Substitutions in a minibinder against a bacterial DUF1287 domain-containing protein

The target is a DUF1287 domain-containing protein from bacteria.

Target sequence: MITMSRYCRLITSLLLAMTSIAASATTPEQLVRDAAKQIGVTLTYDPSYRRLDYPNGDAPRNTGVCTDVVIRAYRDAYGFDLQRAVHEDMRKHFSRYPKNWGLRGPDRNIDHRRVPNLMRFLQRQGASLTVSKDAADYQTGDIVTWNLGGGITHIGLVDSGFVPGTKRPLVIHNIGAGTVREDILFRYTVTGHYRWSPAVSPATDQDSRGLPAPRDAAAQR

Starting binder sequence: MKLYPVVVDKSRLKEFEELLEELKKKGDIKYHKAQDQQTEDVIGYLVHVKNEESEAKLEPFKVKQ

Structure prediction before any mutation:
């Protein structure tokens, strides 16, 4: 007669539960760890227009613009394709997106690479937070946008690390010298603050990675 | 180098880009066109300057309100 059945079952159940929890979701810390892998890899800034693959298009990883830091971090950490998500939302809701460039319709090569479009996309996902002057309101993995002066837009990710001797987080971004950590959170006027985890879905047959959660709302068709 | 962002009226673009290339060849700046344009009439530049002399040469091109 086996005498250990109850104890073995409890241990097995706890291990399965712990394994399930450990595999269940990507964290803001993982988003930032994956963004930080761009440091030393993305070495330059190149704003040239590019024709990209679709979906899952990207420029060569040795270069990029400020938005590519966020796009690549979401792809690497969440398996989420902001190219598709932004473009498909703009296809269905073009009138709700900024008209800064005089375009008559969306362009899948660049829609997701423009800061104003990302800001509007994130707002439409309900991800907007109050723009605050308090460093404590900016948490690991948050997206922040700035006006650098004259209306030049910028975007980056709030790092898990701090400026030494302070509680002000560093930012992971590319402002012209490739992807780096830098103390810029309050160096420029903050124009947006966002916190967003895309809904988890199977990455296989349905290709819902680039779209918000209800699957029926995905503009796959 | 220090970031010195410049938004330039397109009517002055040729003159401005000639200045940028002159300063770049001297090693005084590094620059990129900003990805996002503000309107059809202006272009933004991310200029990284080595010194205040370069800033002084760039300042007359900044669109002002």
């Amino acid at each position: 007669m086996i005498t250990m059945s109850r104890y073995c079952r409890l241990i097995t159940s706890l291990l399965l539960a712990m394994t399930s929890i450990a595999a269940s979701a990507t964290t803001p810390e993982q988003l930032v760890r994956d963004a930080a892998k761009q440091i030393g890899v993305t070495l330059t800034y190149d704003p040239s227009y590019r024709r990209l693959d679709y979906p899952n298009g990207d420029a060569p990883r040795n270069t990029g613009v400020c938005t590519d830091v966020v796009i690549r971090a979401y792809r690497d950490a969440y398996g989420f394709d902001l190219q598709r998500a932004v473009h498909e939302d703009m296809r269905k809701h073009f009138s709700r997106y900024p008209k800064n460039w005089g375009l008559r319709g969306p362009d899948r090569n660049i829609d997701h690479r423009r800061v104003p479009n990302l800001m509007r996309f994130l707002q439409r996902q309900g991800a907007s937070l109050t723009v605050s002057k308090d460093a404590a309101d900016y948490q690991t993995g948050d997206i922040v946008t700035w006006n650098l002066g004259g209306g030049i837009t910028h975007i980056g990710l709030v790092d898990s690390g701090f400026v030494p001797g302070t509680k002000r987080p560093l930012v992971i971004h590319n402002i012209g010298a490739g992807t780096v950590r830098e103390d810029i959170l309050f160096r420029y006027t903050v124009t947006g603050h966002y916190r967003w985890s895309p809904a988890v879905s199977p990455a296989t047959d349905q290709d819902s990675r680039g779209l918000p959660a209800p699957r029926d709302a995905a503009a796959q068709r | 180098m220090k970031l010195y962002p410049v938004v330039v009226d397109k009517s002055r673009l040729k003159e401005f880009e000639e200045l940028l290339e002159e300063l770049k060849k001297k090693g005084d700046i590094k620059y990129h066109k900003a990805q996002d344009q503000q309107t059809e009439d202006v272009i933004g530049y991310l200029v990284h300057v080595k010194n205040e002399e370069s800033e002084a040469k760039l300042e007359p091109f900044k669109v002002k309100q």

Binding has not been measured, and every structure and outcome described here is a computed prediction.

Trial 1. The binder is altered by P5→L, and its predicted grip on the target is greatly loosened. In the binder's first strand, P5 rests against target L148. Leucine keeps that contact and also reaches target Y188, but binder H48 loses its hydrogen bond to the backbone of target I175. The larger side chain may nudge the sheet out of position. The starting design remains the template, meaning the best design so far, on which each trial is built.

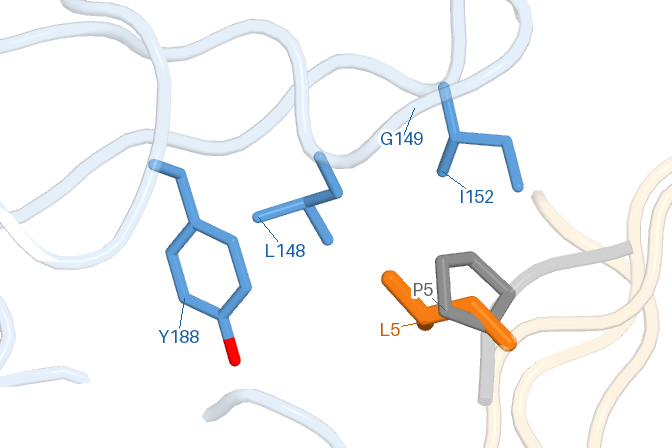
P5→L beside target L148, G149, I152 and Y188, with the old side chain in gray, the new one in orange and target residues in blue. Here and below, any dashes link polar atoms that lie close in one sampled model; the description keeps to bonds found in a majority of the models.

Trial 2. H32→F leaves the modelled hold on the target tighter than the template's. The histidine, in the second strand, lies against target Y45 and hydrogen-bonds to its backbone. Phenylalanine gives up that bond but spans target Y45, P47 and G176, a patch that plausibly suits a nonpolar ring. Elsewhere, binder L3 meets target L148, binder Q35 meets target I110, and binder D36 meets target W101. This variant becomes the template.

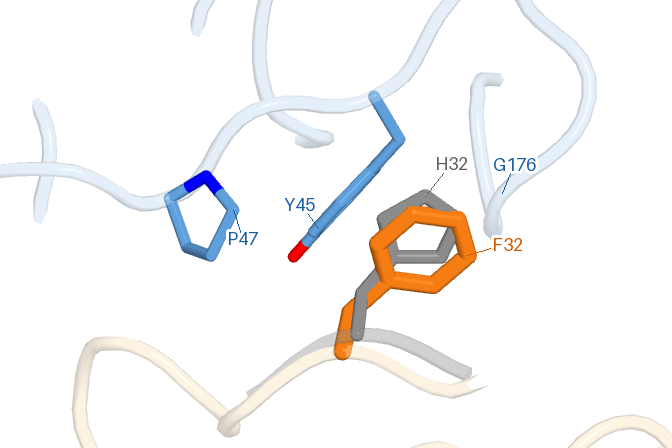
H32→F with target Y45, P47 and G176.

Trial 3. D36→G is predicted to be strongly unfavorable for binding. From its loop, binder D36 nestles among target W101, R114 and P116, and hydrogen-bonds to target T153 and the backbone of V115. Glycine, with no side chain to accept such bonds, only grazes W101. The aspartate therefore appears to be a polar anchor, and it stays in the template.

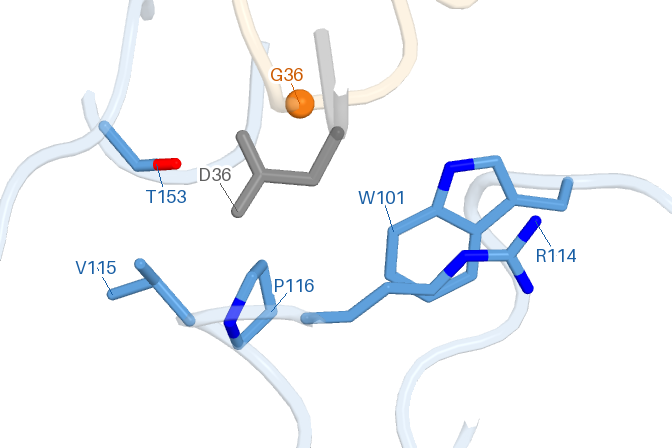
D36→G with target W101, R114, V115, P116 and T153.

Trial 4. The binder is altered by D36→P/L46→D, and its computed grip becomes far looser. The pair removes the loop aspartate and puts a charge in the third strand, where leucine lies against target Y45. The variant cannot be placed on the target with confidence, so its contacts are unknown. Losing D36 could be enough, judging by trial 3, and the effect of L46→D cannot be separated. Neither is kept.

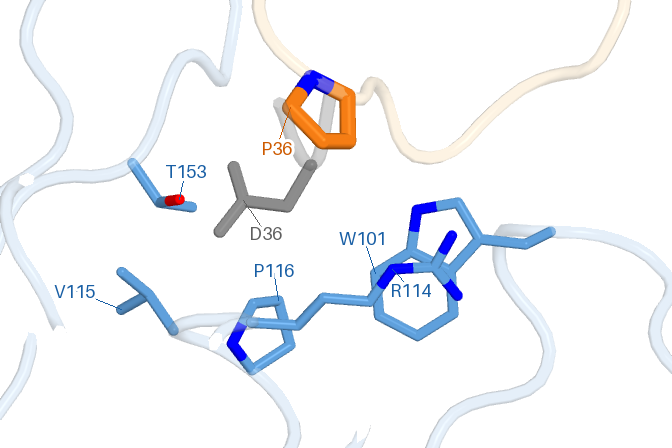
D36→P, with the variant laid onto the earlier design's pose, beside target W101, R114, V115, P116 and T153.

Trial 5. V6→Y leaves the predicted hold much looser than the template's. Valine and tyrosine alike only brush target I152 from this first-strand position, so the local contacts do not explain the result. Farther away, binder L3 leaves target L148 and Y188, while binder L46 trades target Y45 for L148. The bulky ring may disturb the binder's own sheet. V6 is retained.

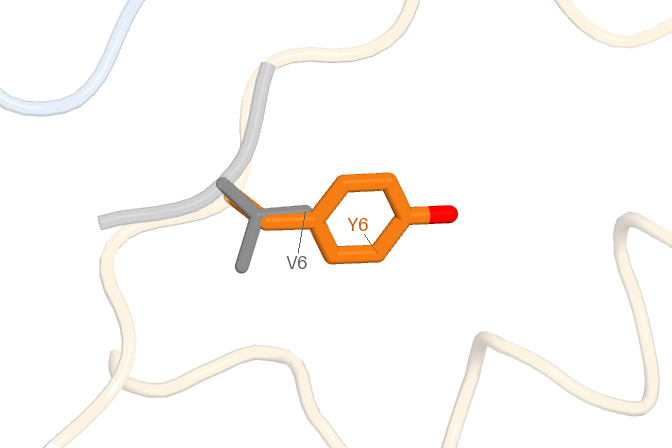
V6→Y, with no target residue near enough to be drawn.

Trial 6. F32→L is computed to be highly unfavorable. Leucine still touches target Y45 but no longer covers P47 or G176, and binder H48 loses both its packing and its hydrogen bond at target I175. New contacts from binder Q35 to target P47 and the backbone of R113 do not compensate. Nonpolar character alone seems insufficient at position 32, where the flat shape of the ring probably matters. The template keeps F32.

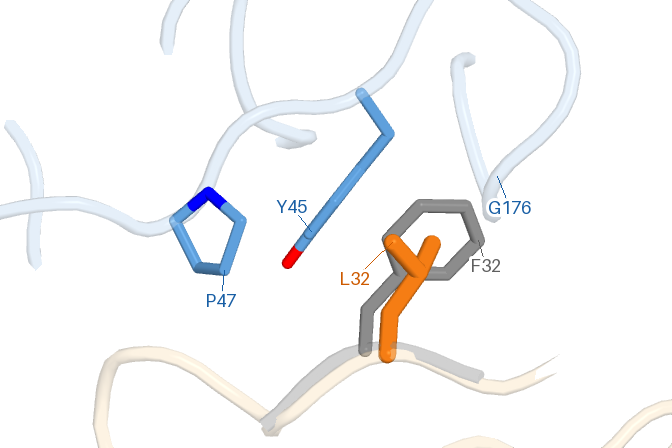
F32→L with target Y45, P47 and G176.

Trial 7. The binder is altered by Q38→I/E40→K, and its predicted grip is tightened. In the template, loop residue Q38 only skims target N100 and W101, whereas isoleucine settles against target G151 and I152. Neither glutamate nor lysine at loop position 40 makes a lasting contact here. Binder Q37 gains contact with target W101, and binder A34 parts from target I152. The nonpolar fit of I38 is a plausible cause, but neither substitution is tested alone. Both enter the template.

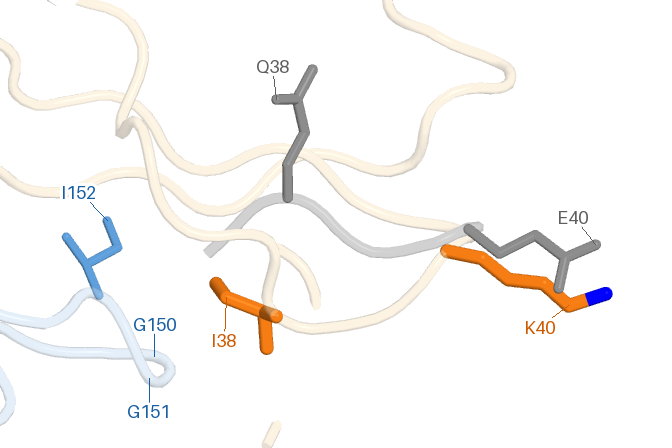
Q38→I/E40→K, with the old binder laid onto the new pose, beside target G150, G151 and I152.

Trial 8. F32→W leaves the modelled hold far looser. In this template, F32 lies on target Y45 and G176, but tryptophan finds no stable contact and the binder shifts. Binder K33 takes up target Y45 and binder Q35 moves to target I152 and T153, while binder L3 loses target L148 and Y188 and binder D36 loses target R114. The fused ring is probably too large for the site, and it is not carried forward.

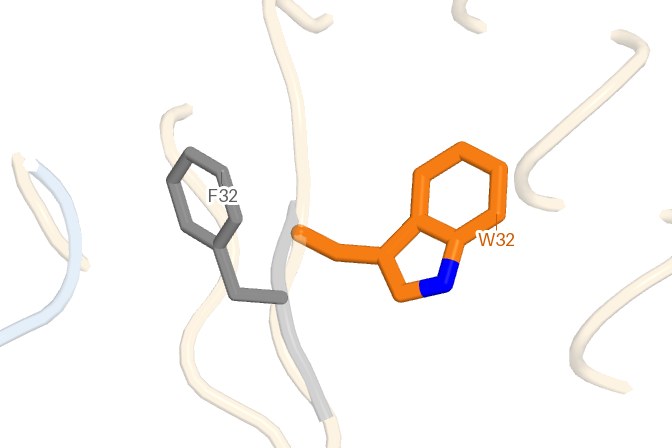
F32→W, with the old binder laid onto the new pose and no target residue near enough to be drawn.

Trial 9. S11→A is predicted to be favorable for binding. Neither side chain at this loop position has a steady contact with the target. Even so, binder F32 regains target P47, and binder Q37 adds packing against target N100 and a hydrogen bond to the backbone of W101. The effect is presumably indirect, perhaps through the binder's own conformation, though the contacts do not show how. A11 joins the template.

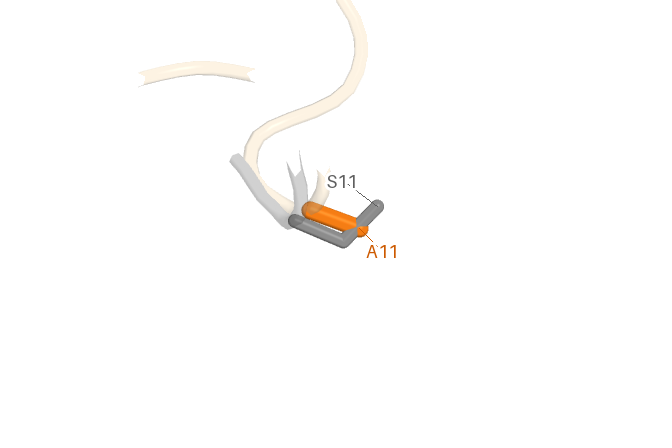
S11→A, with no target residue close enough to appear.

Trial 10. The binder is altered by Q37→N, and its expected grip is loosened. Glutamine reaches from the loop to target N100 and W101 and bonds to the W101 backbone. Asparagine carries the same amide on a shorter stalk and makes only glancing contact with them, which suggests that reach matters. Binder Q35 also loses its bond to target R113, and binder I38 leaves target I152. Q37 stays.

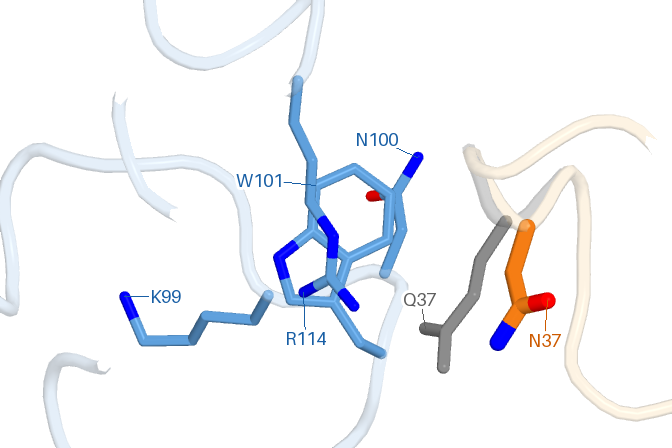
Q37→N with target K99, N100, W101 and R114.

Trial 11. D36→Y/I38→V leaves the predicted hold much looser than the template's. Tyrosine lies against target W101, P116 and T153 and still bonds to T153, but the contact with R114 and the bond to the V115 backbone are gone. The smaller valine keeps target G151 and loses I152. Between them, binder Q37 gives up target N100 and its bond to W101. Either substitution could be responsible, and both are dropped.

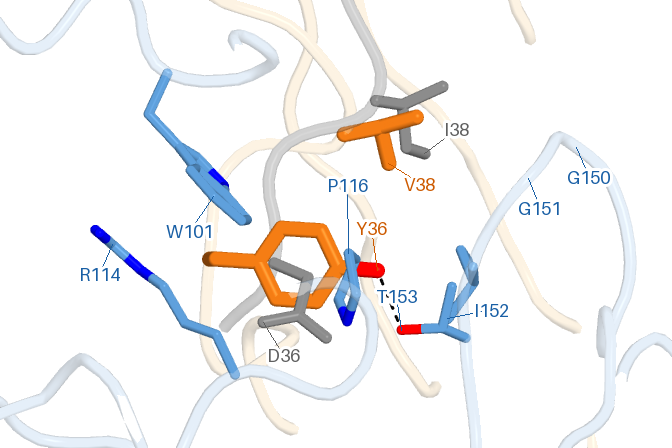
D36→Y/I38→V with target W101, R114, P116, G150, G151, I152 and T153.

Trial 12. F32→A/K33→R is modelled as strongly unfavorable. Alanine retains target Y45 but not P47 or G176, and the neighboring arginine, like the lysine it replaces, hardly engages the target. The binder moves, and its Q35 loses target I110 and R113. Binder D36 gains a salt bridge to target R114 and a hydrogen bond to W101 without rescuing the design. Loss of the ring would fit trial 6, although K33→R may contribute. The template is unchanged.

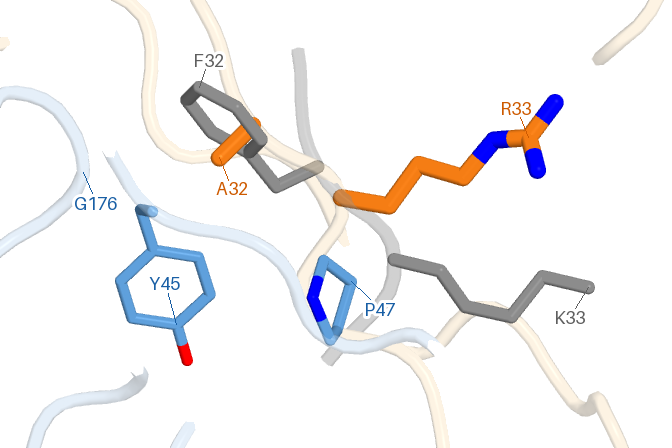
F32→A/K33→R with target Y45, P47 and G176.

Trial 13. The binder is altered by H48→Q, and its computed grip is greatly loosened. The third-strand histidine sits against target I175 and hydrogen-bonds to its backbone. Glutamine can also donate hydrogen bonds, yet here it merely brushes target G176. Binder L3, Q35 and Q37 lose contacts as well. The rigid ring likely supplies packing and a well-aimed donor together, as a flexible amide may not. H48 is retained.

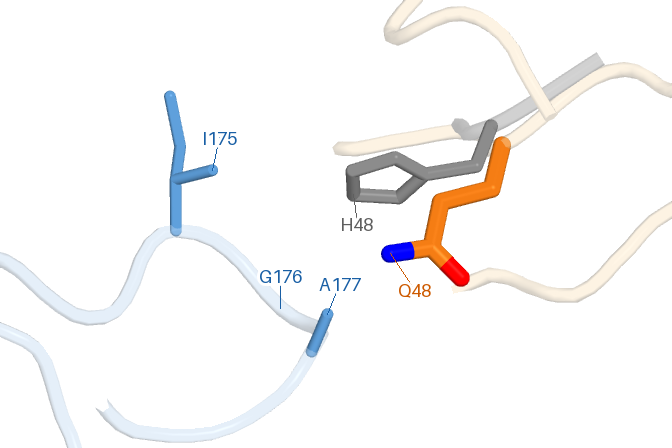
H48→Q with target I175, G176 and A177.

Trial 14. Q35→F/Q37→V leaves the predicted hold looser than the template's. Binder Q35 touches target I110 and bonds to the R113 backbone. Phenylalanine instead lodges among target Y45, C66, L148, I152, H154 and I175, its own backbone bonding to Y45. V37 bonds to target W101 through its backbone but lacks glutamine's packing. The binder is repositioned, with its L3 leaving target L148 and Y188 and its F32 leaving target Y45. The new contacts seem to come at the expense of established ones, and neither substitution is kept.

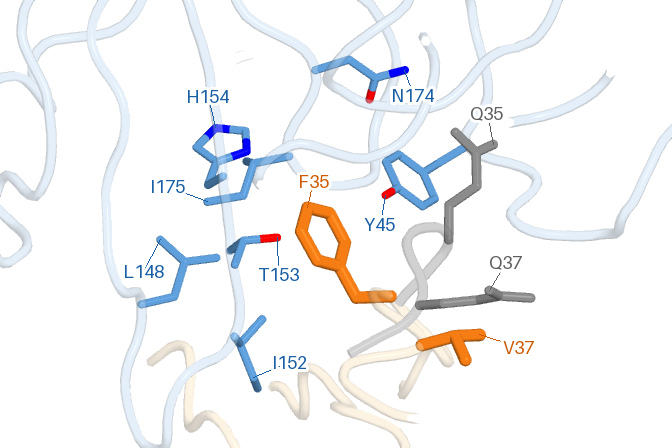
Q35→F/Q37→V, with the old binder laid onto the new pose, beside target Y45, L148, I152, T153, H154, N174 and I175.

Trial 15. L3→F/K33→D is predicted to be very unfavorable. In the first strand, L3 fits among target L148, I175 and Y188, of which phenylalanine keeps only I175. Binder position 33 stays marginal, now grazing target G176 instead of P47. The binder changes its seating, and its F32 comes away from target Y45, P47 and G176. Crowding at position 3 is possible, but so is an effect of the charge reversal. The template stands.

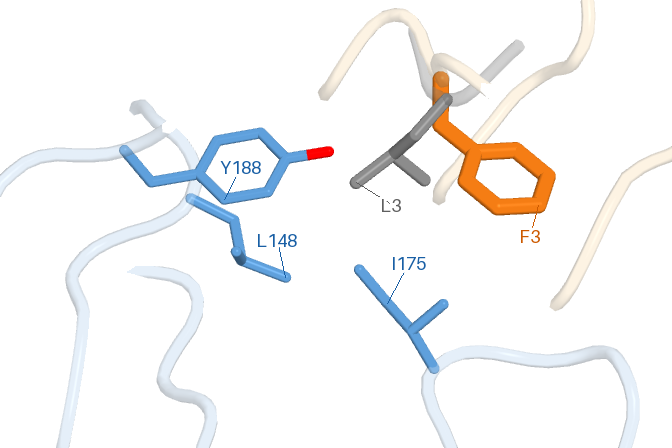
L3→F with target L148, I175 and Y188.

Trial 16. The binder is altered by L3→Y, and its modelled grip becomes far looser. Tyrosine lies along target I175, G176 and A177, abandoning L148 and Y188. As the pose changes, binder V7 loses target I152, binder Q35 loses target I110, and binder D36 loses target P116. This lone substitution supports the inference that an aromatic ring fits poorly where the branched leucine sits. L3 stays.

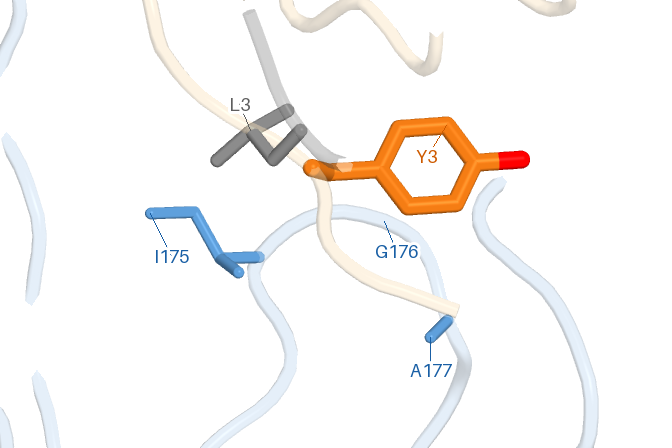
L3→Y, with the old binder laid onto the new pose, beside target I175, G176 and A177.

Trial 17. F32→T is computed to be strongly unfavorable. Threonine touches target Y45 and P47 but misses G176. The binder shifts, its L3 losing target L148 and its Q35 losing target I110 and R113. A salt bridge from binder D36 to target R114 again fails to compensate. A small polar side chain apparently cannot seat the strand as the phenyl ring does, and F32 is retained.

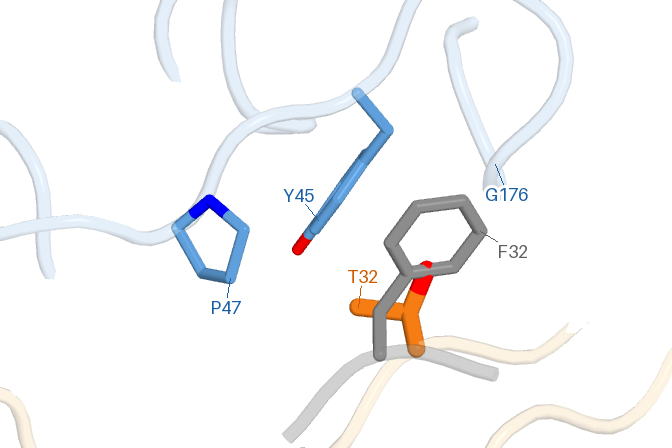
F32→T with target Y45, P47 and G176.

The best design overall is that of trial 9, carrying S11→A/H32→F/Q38→I/E40→K. It is predicted to bind far better than the starting design, and its interface is modelled with confidence.

Final binder sequence: MKLYPVVVDKARLKEFEELLEELKKKGDIKYFKAQDQITKDVIGYLVHVKNEESEAKLEPFKVKQ

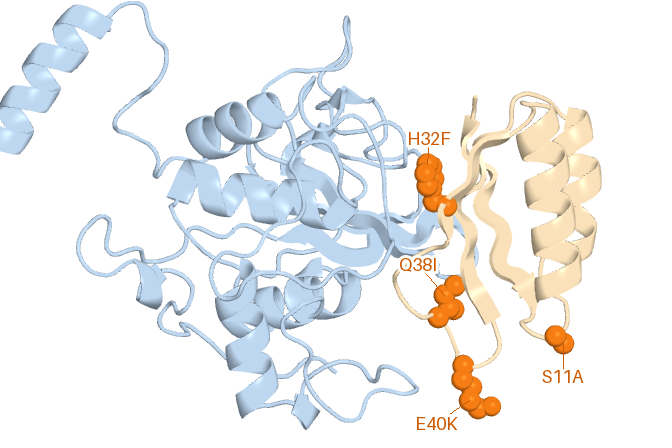
The whole final complex, with the target in pale blue, the binder in pale orange and the side chains that differ from the start as orange spheres.

On the binder's strands, the predictions favor closely fitted side chains. Position 32 wants phenylalanine across target Y45, P47 and G176, where histidine does less well and leucine, threonine and tryptophan do far worse. Position 3 favors leucine among target L148, I175 and Y188, and position 48 favors histidine bonded to the backbone of target I175. Binder P5 on target L148 is preferred to leucine. Binder V7 on target G150 and I152, and binder L46 on target Y45, complete this face, though neither is tested alone.

In the binder's loop, the predictions favor aspartate at 36, bonding to target T153 and the V115 backbone, and glutamine at 37, long enough to reach target N100 and W101. Binder Q35 adds a bond to the backbone of target R113. Binder I38, against target G151 and I152, is supported only together with K40, which rests on target W101 in the final model. Away from the interface, alanine is preferred to serine at binder position 11.

The predictions disfavor removing D36, shortening Q37, exchanging the ring of H48 for an amide, and placing bulky aromatics at binder positions 3 or 6. They also weigh against a new salt bridge or a newly buried ring when it comes with a shift that pulls L3 or F32 away from its place on the target.